# A minibinder against a putative 3-methyladenine DNA glycosylase

The target was a putative 3-methyladenine DNA glycosylase from Bacillota, possibly one domain of the full protein.

Target sequence: MMLDRNFYDRDARIVGQDLIGKIIVRRYDDKIIKVRINETEAYVAEIDKASHAYGNKITPRTKIMFGLPGFTYVYFIYGMYYCMNFVTEKEGTCSAVLIRGAEPVENIELMSLNRYKKTYNGLSKYQIKNLLNGPGKLCKALNISKEHNGTDLIGNEIYVEDDGFSDFIVEKSKRINIDYAEEARDFLWRYTMLKNS

The starting design was a helical minibinder of 85 residues.

Starting sequence: MEEKLIKILEFLKEKKPEVFGGLSEDAMEELAEFFESKIKENGKLTKEDVEELANVSFSEHKEFLKELAKALDDEEIKKKLKEVQ

Predicted starting complex, target first:
């Protein structure tokens, strides 16, 4: 069942946890890709020096984060890779969840081609392990780029489904790559799927 | 090869923390994949390969990428890269 706007219109730390185990559906060119989210991070601009909009500053880059919940915020880093975030909380509030990783569910061949220009059988064990385990890797596998910034998650190109999968627990930890964020670096706003034994 | 390239990037963070200390694990993995791609295509990685990234980057990233390109000319870094190439 597709997640509605009310799902995203909540605190980023709650949305980030609840997104674990959900399925991202990506549709383009009559193709479909499905992945199960296994890692997210929450960002809350008012108190979070790691957020692009720290202190509630509105810039062309951060404007989308102040908009309606349930839209993507996609940005480009170092000329190399995109990161996809889901905007959370009511309009005028600036918070988001970064989608950091997933596991494949449907159309792993297309993910393999998007990532490595090889069929899945042609991948090494290292490449298989690293198919979707980073935010830039995820975007590349799903063919997500700057054109998908501001996409409505209540739509048909990129959306999230709940298939009822719940055989896991959510682990909380410190966020990755935010040492510059001073005291905010110690907040436990990184969420990871830990499968039950 | 990617794991060895990540160790070279970790070395850069130790050698010049004022420039590279903010280089994230995500960015290091992406750089390592980019570097490996260039080595497989061309037999070697050059500073010009990194300078091309700066040309397509937002202005806030250009100076960082130019510093990374300069670091590839450092003799200690060149030696480490030869061990991977």

The site on the target centred on a strand–loop–strand segment, F76 to Y81, rich in aromatic and hydrophobic side chains. Around it lay basic R61, R100, R115 and K137, together with Y126, P135 and the loop bearing N177.

Every structure and binding outcome here came from computation, not from experiment. Each trial mutated the best design so far, called the parent.

## 1. H61Q

With H61Q, predicted affinity fell sharply. Binder H61, in helix 5, had rested against target I77 and Y78 and hydrogen-bonded to the Y78 backbone. The variant could not be placed reliably, so how glutamine altered these contacts was unclear.

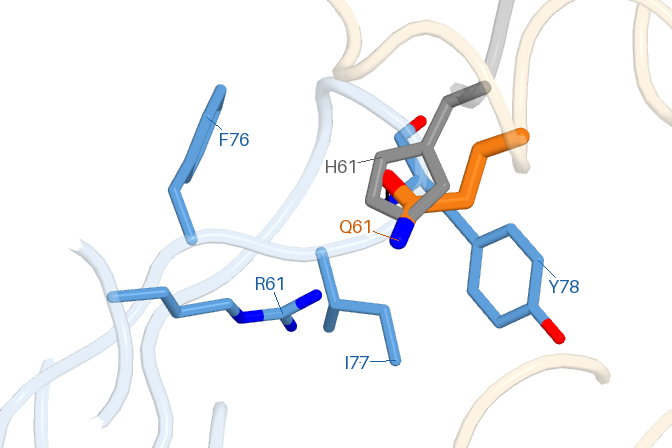
H61Q beside target R61, F76, I77 and Y78, with the old side chain gray, the new one orange and target residues blue. The close-ups each come from a single predicted structure, whose polar contacts are dashed; the text goes by what most predictions agree on, which may be fewer bonds.

## 2. E25V/D26S/E33A/L53A

E25V/D26S/E33A/L53A was expected to hurt greatly, and no dependable complex emerged. Binder D26 and E33 had formed salt bridges with target R100 and R115, while binder E25 had bonded through its backbone to target N177 and binder L53 had touched target M80. Removing acids and hydrophobic bulk together left the blame unassigned.

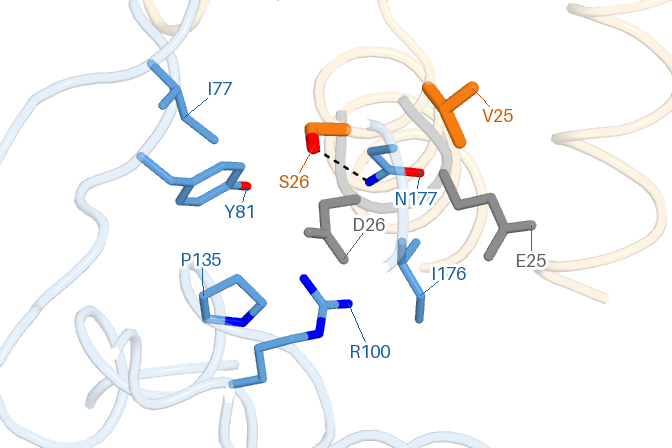
D26S and E25V near target R100, P135 and N177.

## 3. L65V

The L65V variant was predicted to bind far more weakly. Binder L65, in helix 5, had leaned on target Y78. Shorter valine may have supported that ring less well in this parent, although the variant's placement was too uncertain to tell.

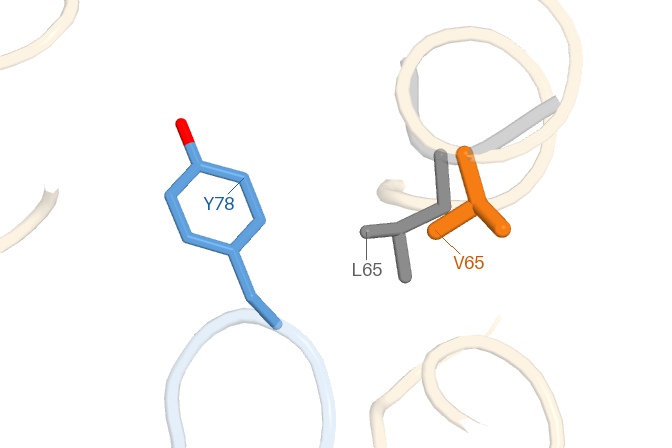
L65V, overlaid on the earlier design's pose, with target Y78.

## 4. F58P

Predicted affinity rose with F58P. Proline, in the binder loop before helix 5, kept phenylalanine's contact with target F76, and neighbouring binder S57 gained one with target Y78. Proline restricts the backbone and may have held the loop in a shape suited to the site. This variant became the parent.

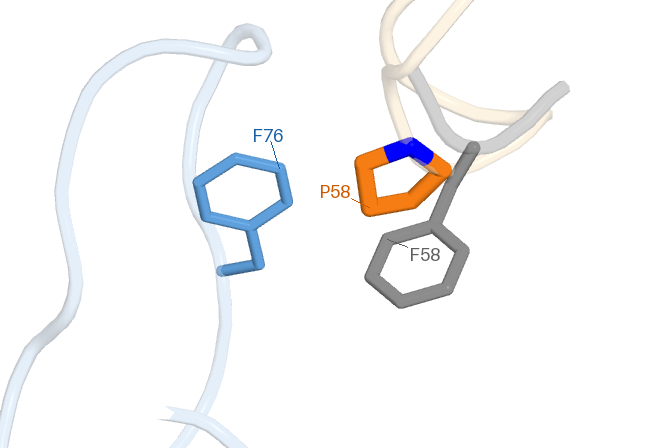
F58P beside target F76.

## 5. K40N/V56R/H61Q/L65V

K40N/V56R/H61Q/L65V was predicted to bind more tightly and became the parent. Binder R56 hydrogen-bonded to the backbone of target G79, which valine had only touched. Binder Q61 bonded to the backbones of target F76 and Y78, its amide being able to both donate and accept. Binder V65 still met target Y78, and position 40 had no persistent contact before or after.

H61Q and L65V had each been damaging alone in the starting design. Their effects apparently depended on context, perhaps on binder P58 or R56, and no single mutation could be credited.

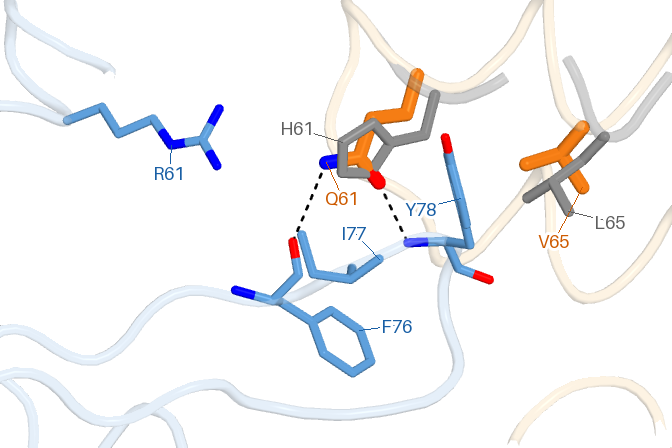
H61Q and L65V with target R61, F76, I77 and Y78.

## 6. E63K

E63K was expected to hurt. Neither side chain at this helix 5 position held a lasting target contact, yet the backbone bond from binder E25 to target N177 disappeared. Adding positive charge opposite a basic site may have been unfavourable, but local contacts offered no explanation.

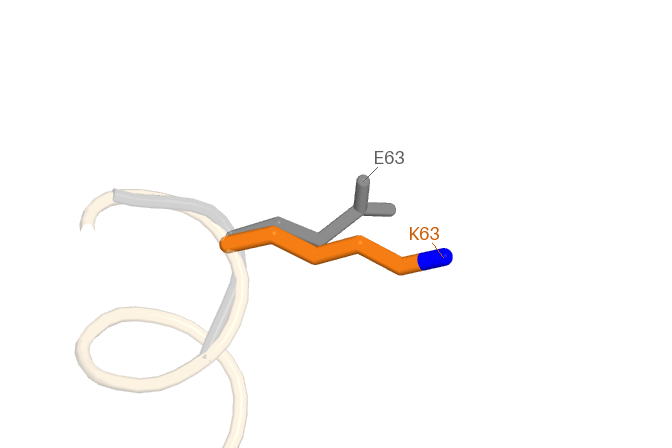
E63K, with no target residue close enough to be drawn.

## 7. E25M

Predicted affinity dropped steeply with E25M. Binder position 25, in helix 3, lost its backbone hydrogen bond to target N177, and methionine only grazed target I176 and N177. Because the bond had involved the main chain, the side chain presumably acted indirectly, by shifting it.

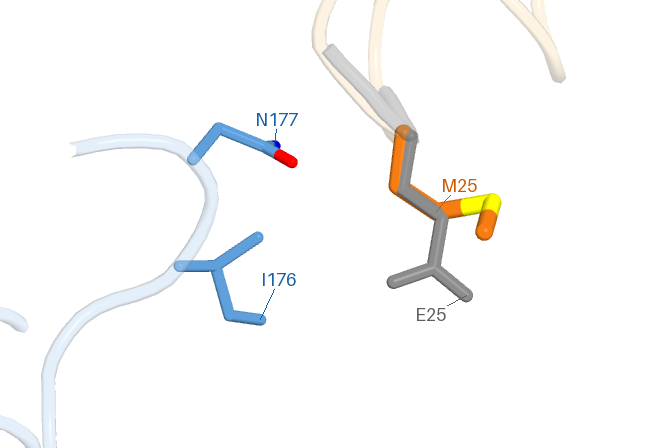
E25M near target I176 and N177.

## 8. E25D/E30D/E33R/S57E

E25D/E30D/E33R/S57E was predicted to bind much more weakly, with no trustworthy pose. Binder E30 had lain against target M80 and Y81 and bonded to the target K137 backbone, which aspartate might not reach. E33R set a positive charge opposite target R115, while S57E threatened bonds to the backbone of target Y78 and G79. Any of these, or E25D, could have contributed.

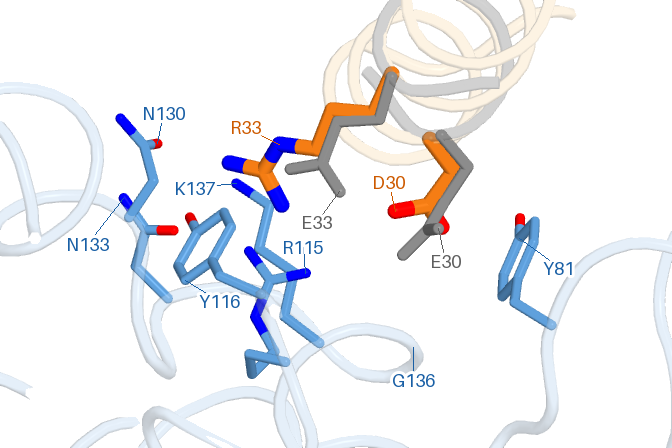
E30D and E33R, overlaid on the earlier pose, near target Y81, R115 and K137.

## 9. L53I

L53I was expected to hurt badly. Isoleucine, in binder helix 4, retained leucine's contact with target M80 and added one with target G79. The contacts did not explain the loss, though branching close to the backbone may have fitted this spot poorly.

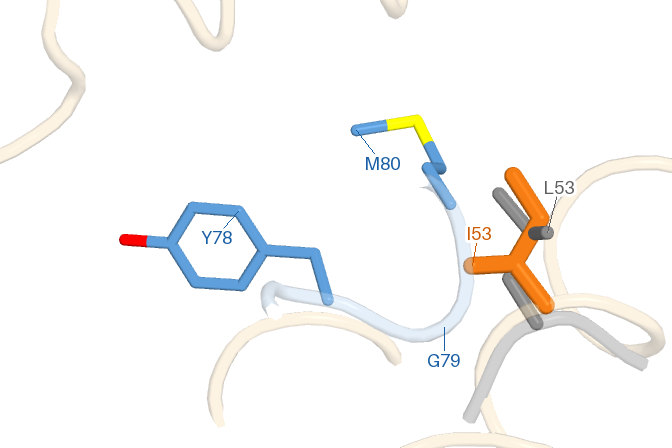
L53I beside target Y78, G79 and M80.

## 10. D26E/E30V/E33Y/Q61W

With D26E/E30V/E33Y/Q61W, predicted affinity plunged and the binding mode became uncertain. On the binder, V30 and Y33 lacked the acids that had met target K137 and R115, and W61 lacked the amide suited to the backbone of target F76 and Y78. D26E lengthened the partner of target R100. These effects could not be separated.

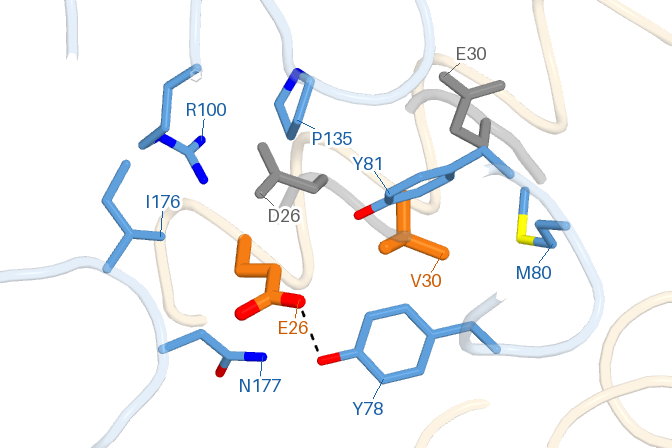
D26E and E30V near target M80, Y81, R100 and P135.

## 11. D26W

The D26W variant was predicted to bind far more weakly and had no reliable placement. Binder D26, in helix 3, had paired with target R100 while nestling against target P135. Large, neutral tryptophan could form no salt bridge, suggesting that charge, compactness or both mattered here.

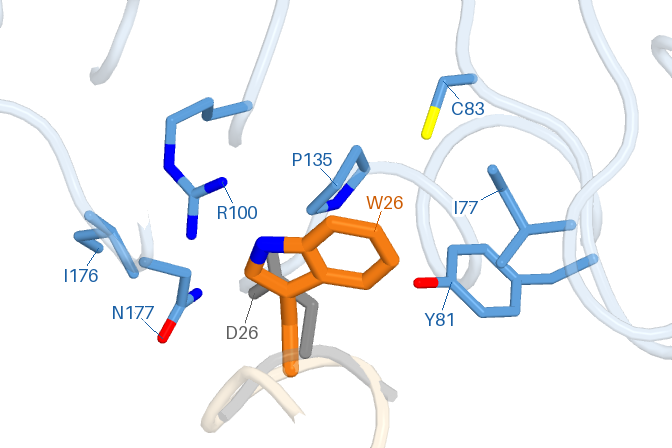
D26W, overlaid on the earlier pose, near target Y81, R100 and P135.

## 12. E25I

E25I left predicted affinity essentially unchanged, and the parent was kept. Unlike methionine, isoleucine preserved the backbone bond to target N177, while binder A27 gained contact with target Y81. Main-chain placement therefore seemed to matter more than charge at binder position 25.

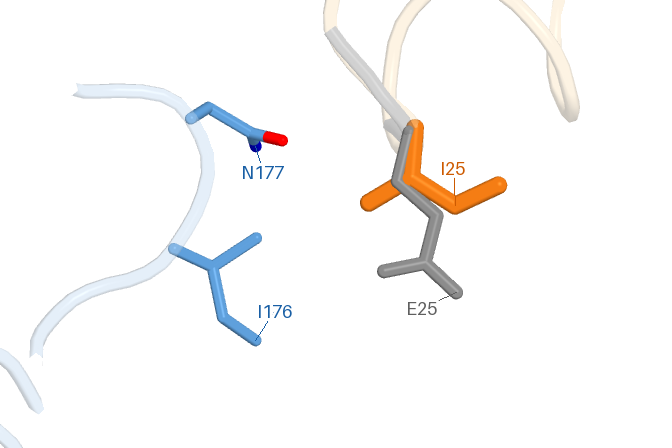
E25I near target I176 and N177.

## 13. L53F

Predicted affinity fell heavily with L53F. Phenylalanine still touched target M80, and binder L23 and A27 gained contacts with target Y78 and Y81, respectively. However, binder P58 and Q61 lost their hold on target F76, and binder S57 no longer nestled against target Y78. The larger ring probably tilted the binder, trading away more useful contacts.

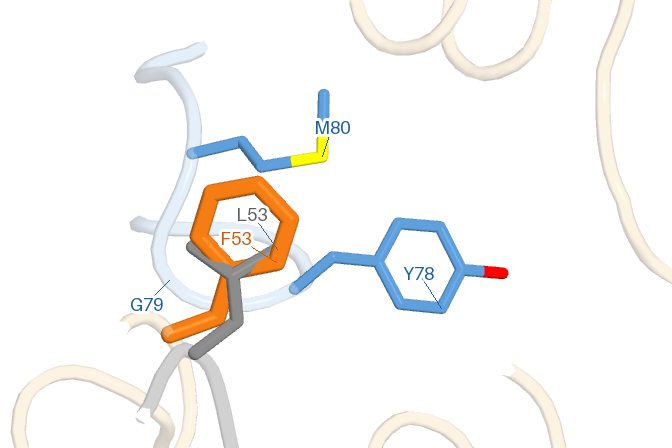
L53F beside target Y78, G79 and M80.

## 14. E3F/R56A/S57N/Q61L

E3F/R56A/S57N/Q61L was expected to hurt substantially. Binder L61 touched target M80 instead of bonding to the backbone of target F76 and Y78. Binder A56 and N57 made no hydrogen bond to target G79, and binder F3 left target Y126.

Despite new contacts from binder K4 and L23, binder P58, E60 and F64 lost theirs with target F76, R61 and Y78, respectively. Hydrophobic contact seemed a poor replacement for backbone recognition, though no mutation was isolated.

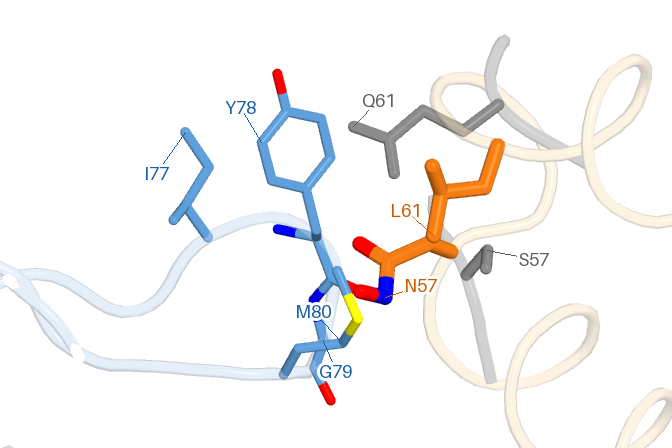
Q61L and S57N near target I77, Y78, G79 and M80, with the old binder overlaid on the new pose.

## 15. E3T/S24T/E25Q/E60L

The E3T/S24T/E25Q/E60L variant was predicted to bind more weakly. Binder T24 and Q25 maintained the contacts with target N177. Binder T3 only brushed target Y126, and binder L60 gave up the salt bridge to target R61, making these two changes plausible but unproven causes.

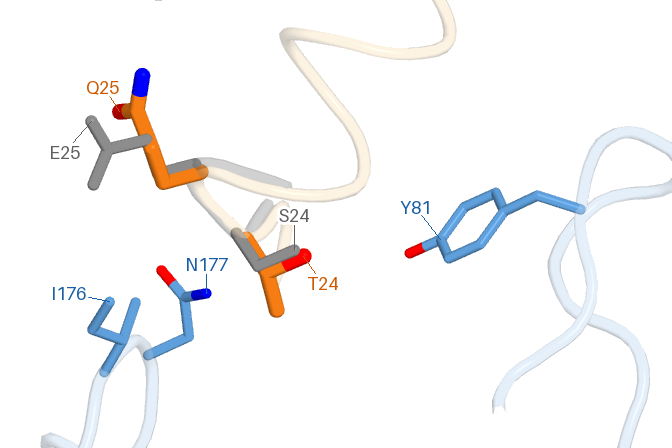
S24T and E25Q near target Y81, I176 and N177.

## 16. S24K/D26E/S57N/Q61H

Predicted affinity declined sharply with S24K/D26E/S57N/Q61H, and no convincing complex formed. Small binder residues S24, D26 and S57, which had met target N177, R100 and Y78 respectively, all grew and may have crowded the interface. Binder position 61 also reverted to histidine, which had not bonded to target F76 in earlier designs.

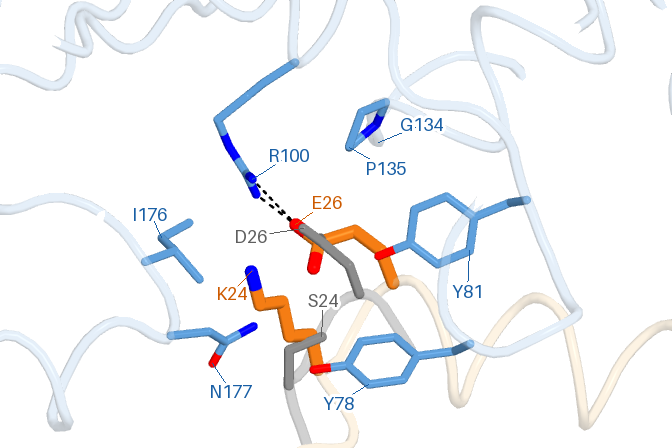
D26E and S24K near target R100, P135 and N177.

## 17. E25A/D26E/E30K/Q61M

E25A/D26E/E30K/Q61M was expected to hurt severely, leaving the pose unresolved. Binder K30 would bring positive charge towards target K137, and binder M61 could not reproduce glutamine's hydrogen bonds. D26E again accompanied a large loss, but was never tested alone.

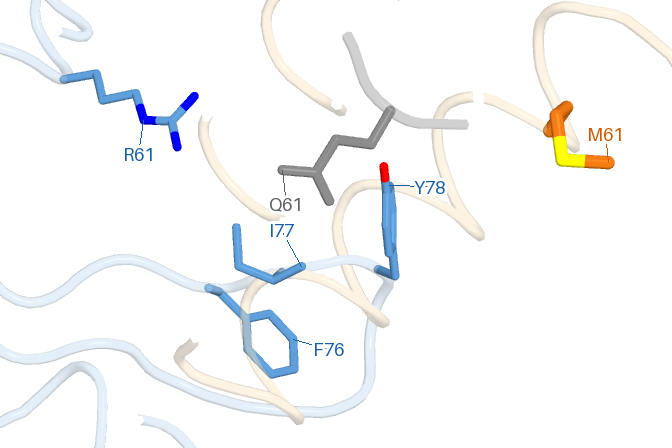
Q61M, overlaid on the earlier pose, with target R61, F76, I77 and Y78.

## 18. R56Q

R56Q made no appreciable difference to predicted affinity, so the parent stayed. Glutamine, in binder helix 4, lost arginine's hydrogen bond to the target G79 backbone and only skimmed target F76 and G79. That bond thus appeared dispensable.

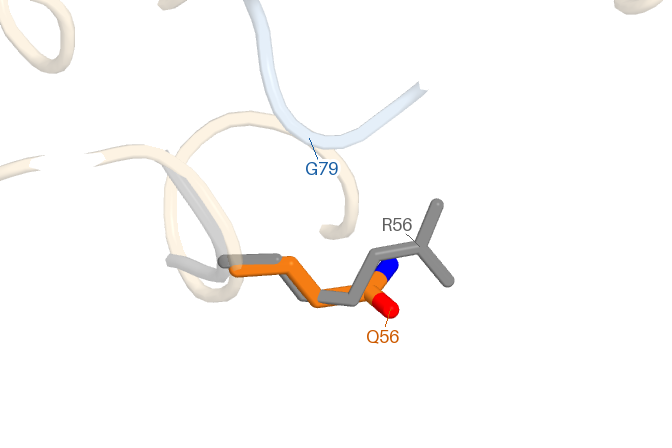
R56Q beside target G79.

## The final design

The best design came from trial 5 and carried K40N/V56R/F58P/H61Q/L65V. It was predicted to bind far more tightly than the start, with a confidently modelled interface.

Final sequence: MEEKLIKILEFLKEKKPEVFGGLSEDAMEELAEFFESKINENGKLTKEDVEELANRSPSEQKEFVKELAKALDDEEIKKKLKEVQ

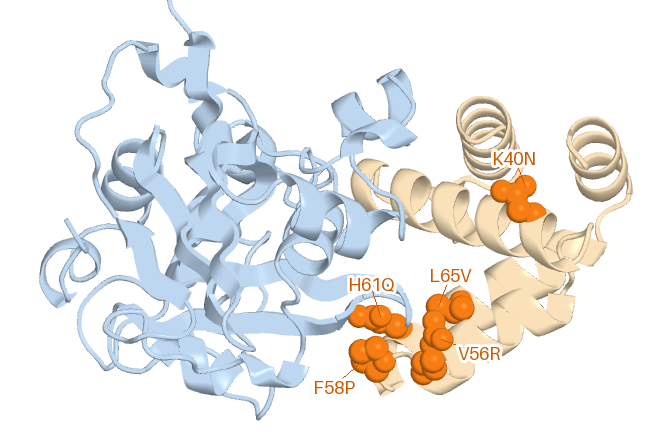
The final complex, with the target pale blue, the binder pale orange and side chains differing from the start as orange spheres.

## What the predictions favoured

The predictions favoured a binder that recognized both the backbone and the side chains of target F76 to M80. Binder S57 and Q61 supplied hydrogen bonds, P58 met target F76, and F64 and V65 lay against target Y78. Q61 and V65 were favoured only alongside the other retained mutations. At binder position 53, leucine suited target M80 better than isoleucine or phenylalanine.

Around this core, the favoured designs set acids against basic residues: binder D26, E29, E33 and E60 paired with target R100, K137, R115 and R61, respectively, while binder E30 reached the K137 backbone. Of these, only D26 was changed alone. Binder position 25 accepted glutamate or isoleucine, both preserving the backbone bond to target N177, and position 56 accepted arginine or glutamine.

The predictions argued against tryptophan at binder position 26, methionine at 25 and lysine at 63, and against combinations that stripped away interface acids or put hydrophobic side chains at 61.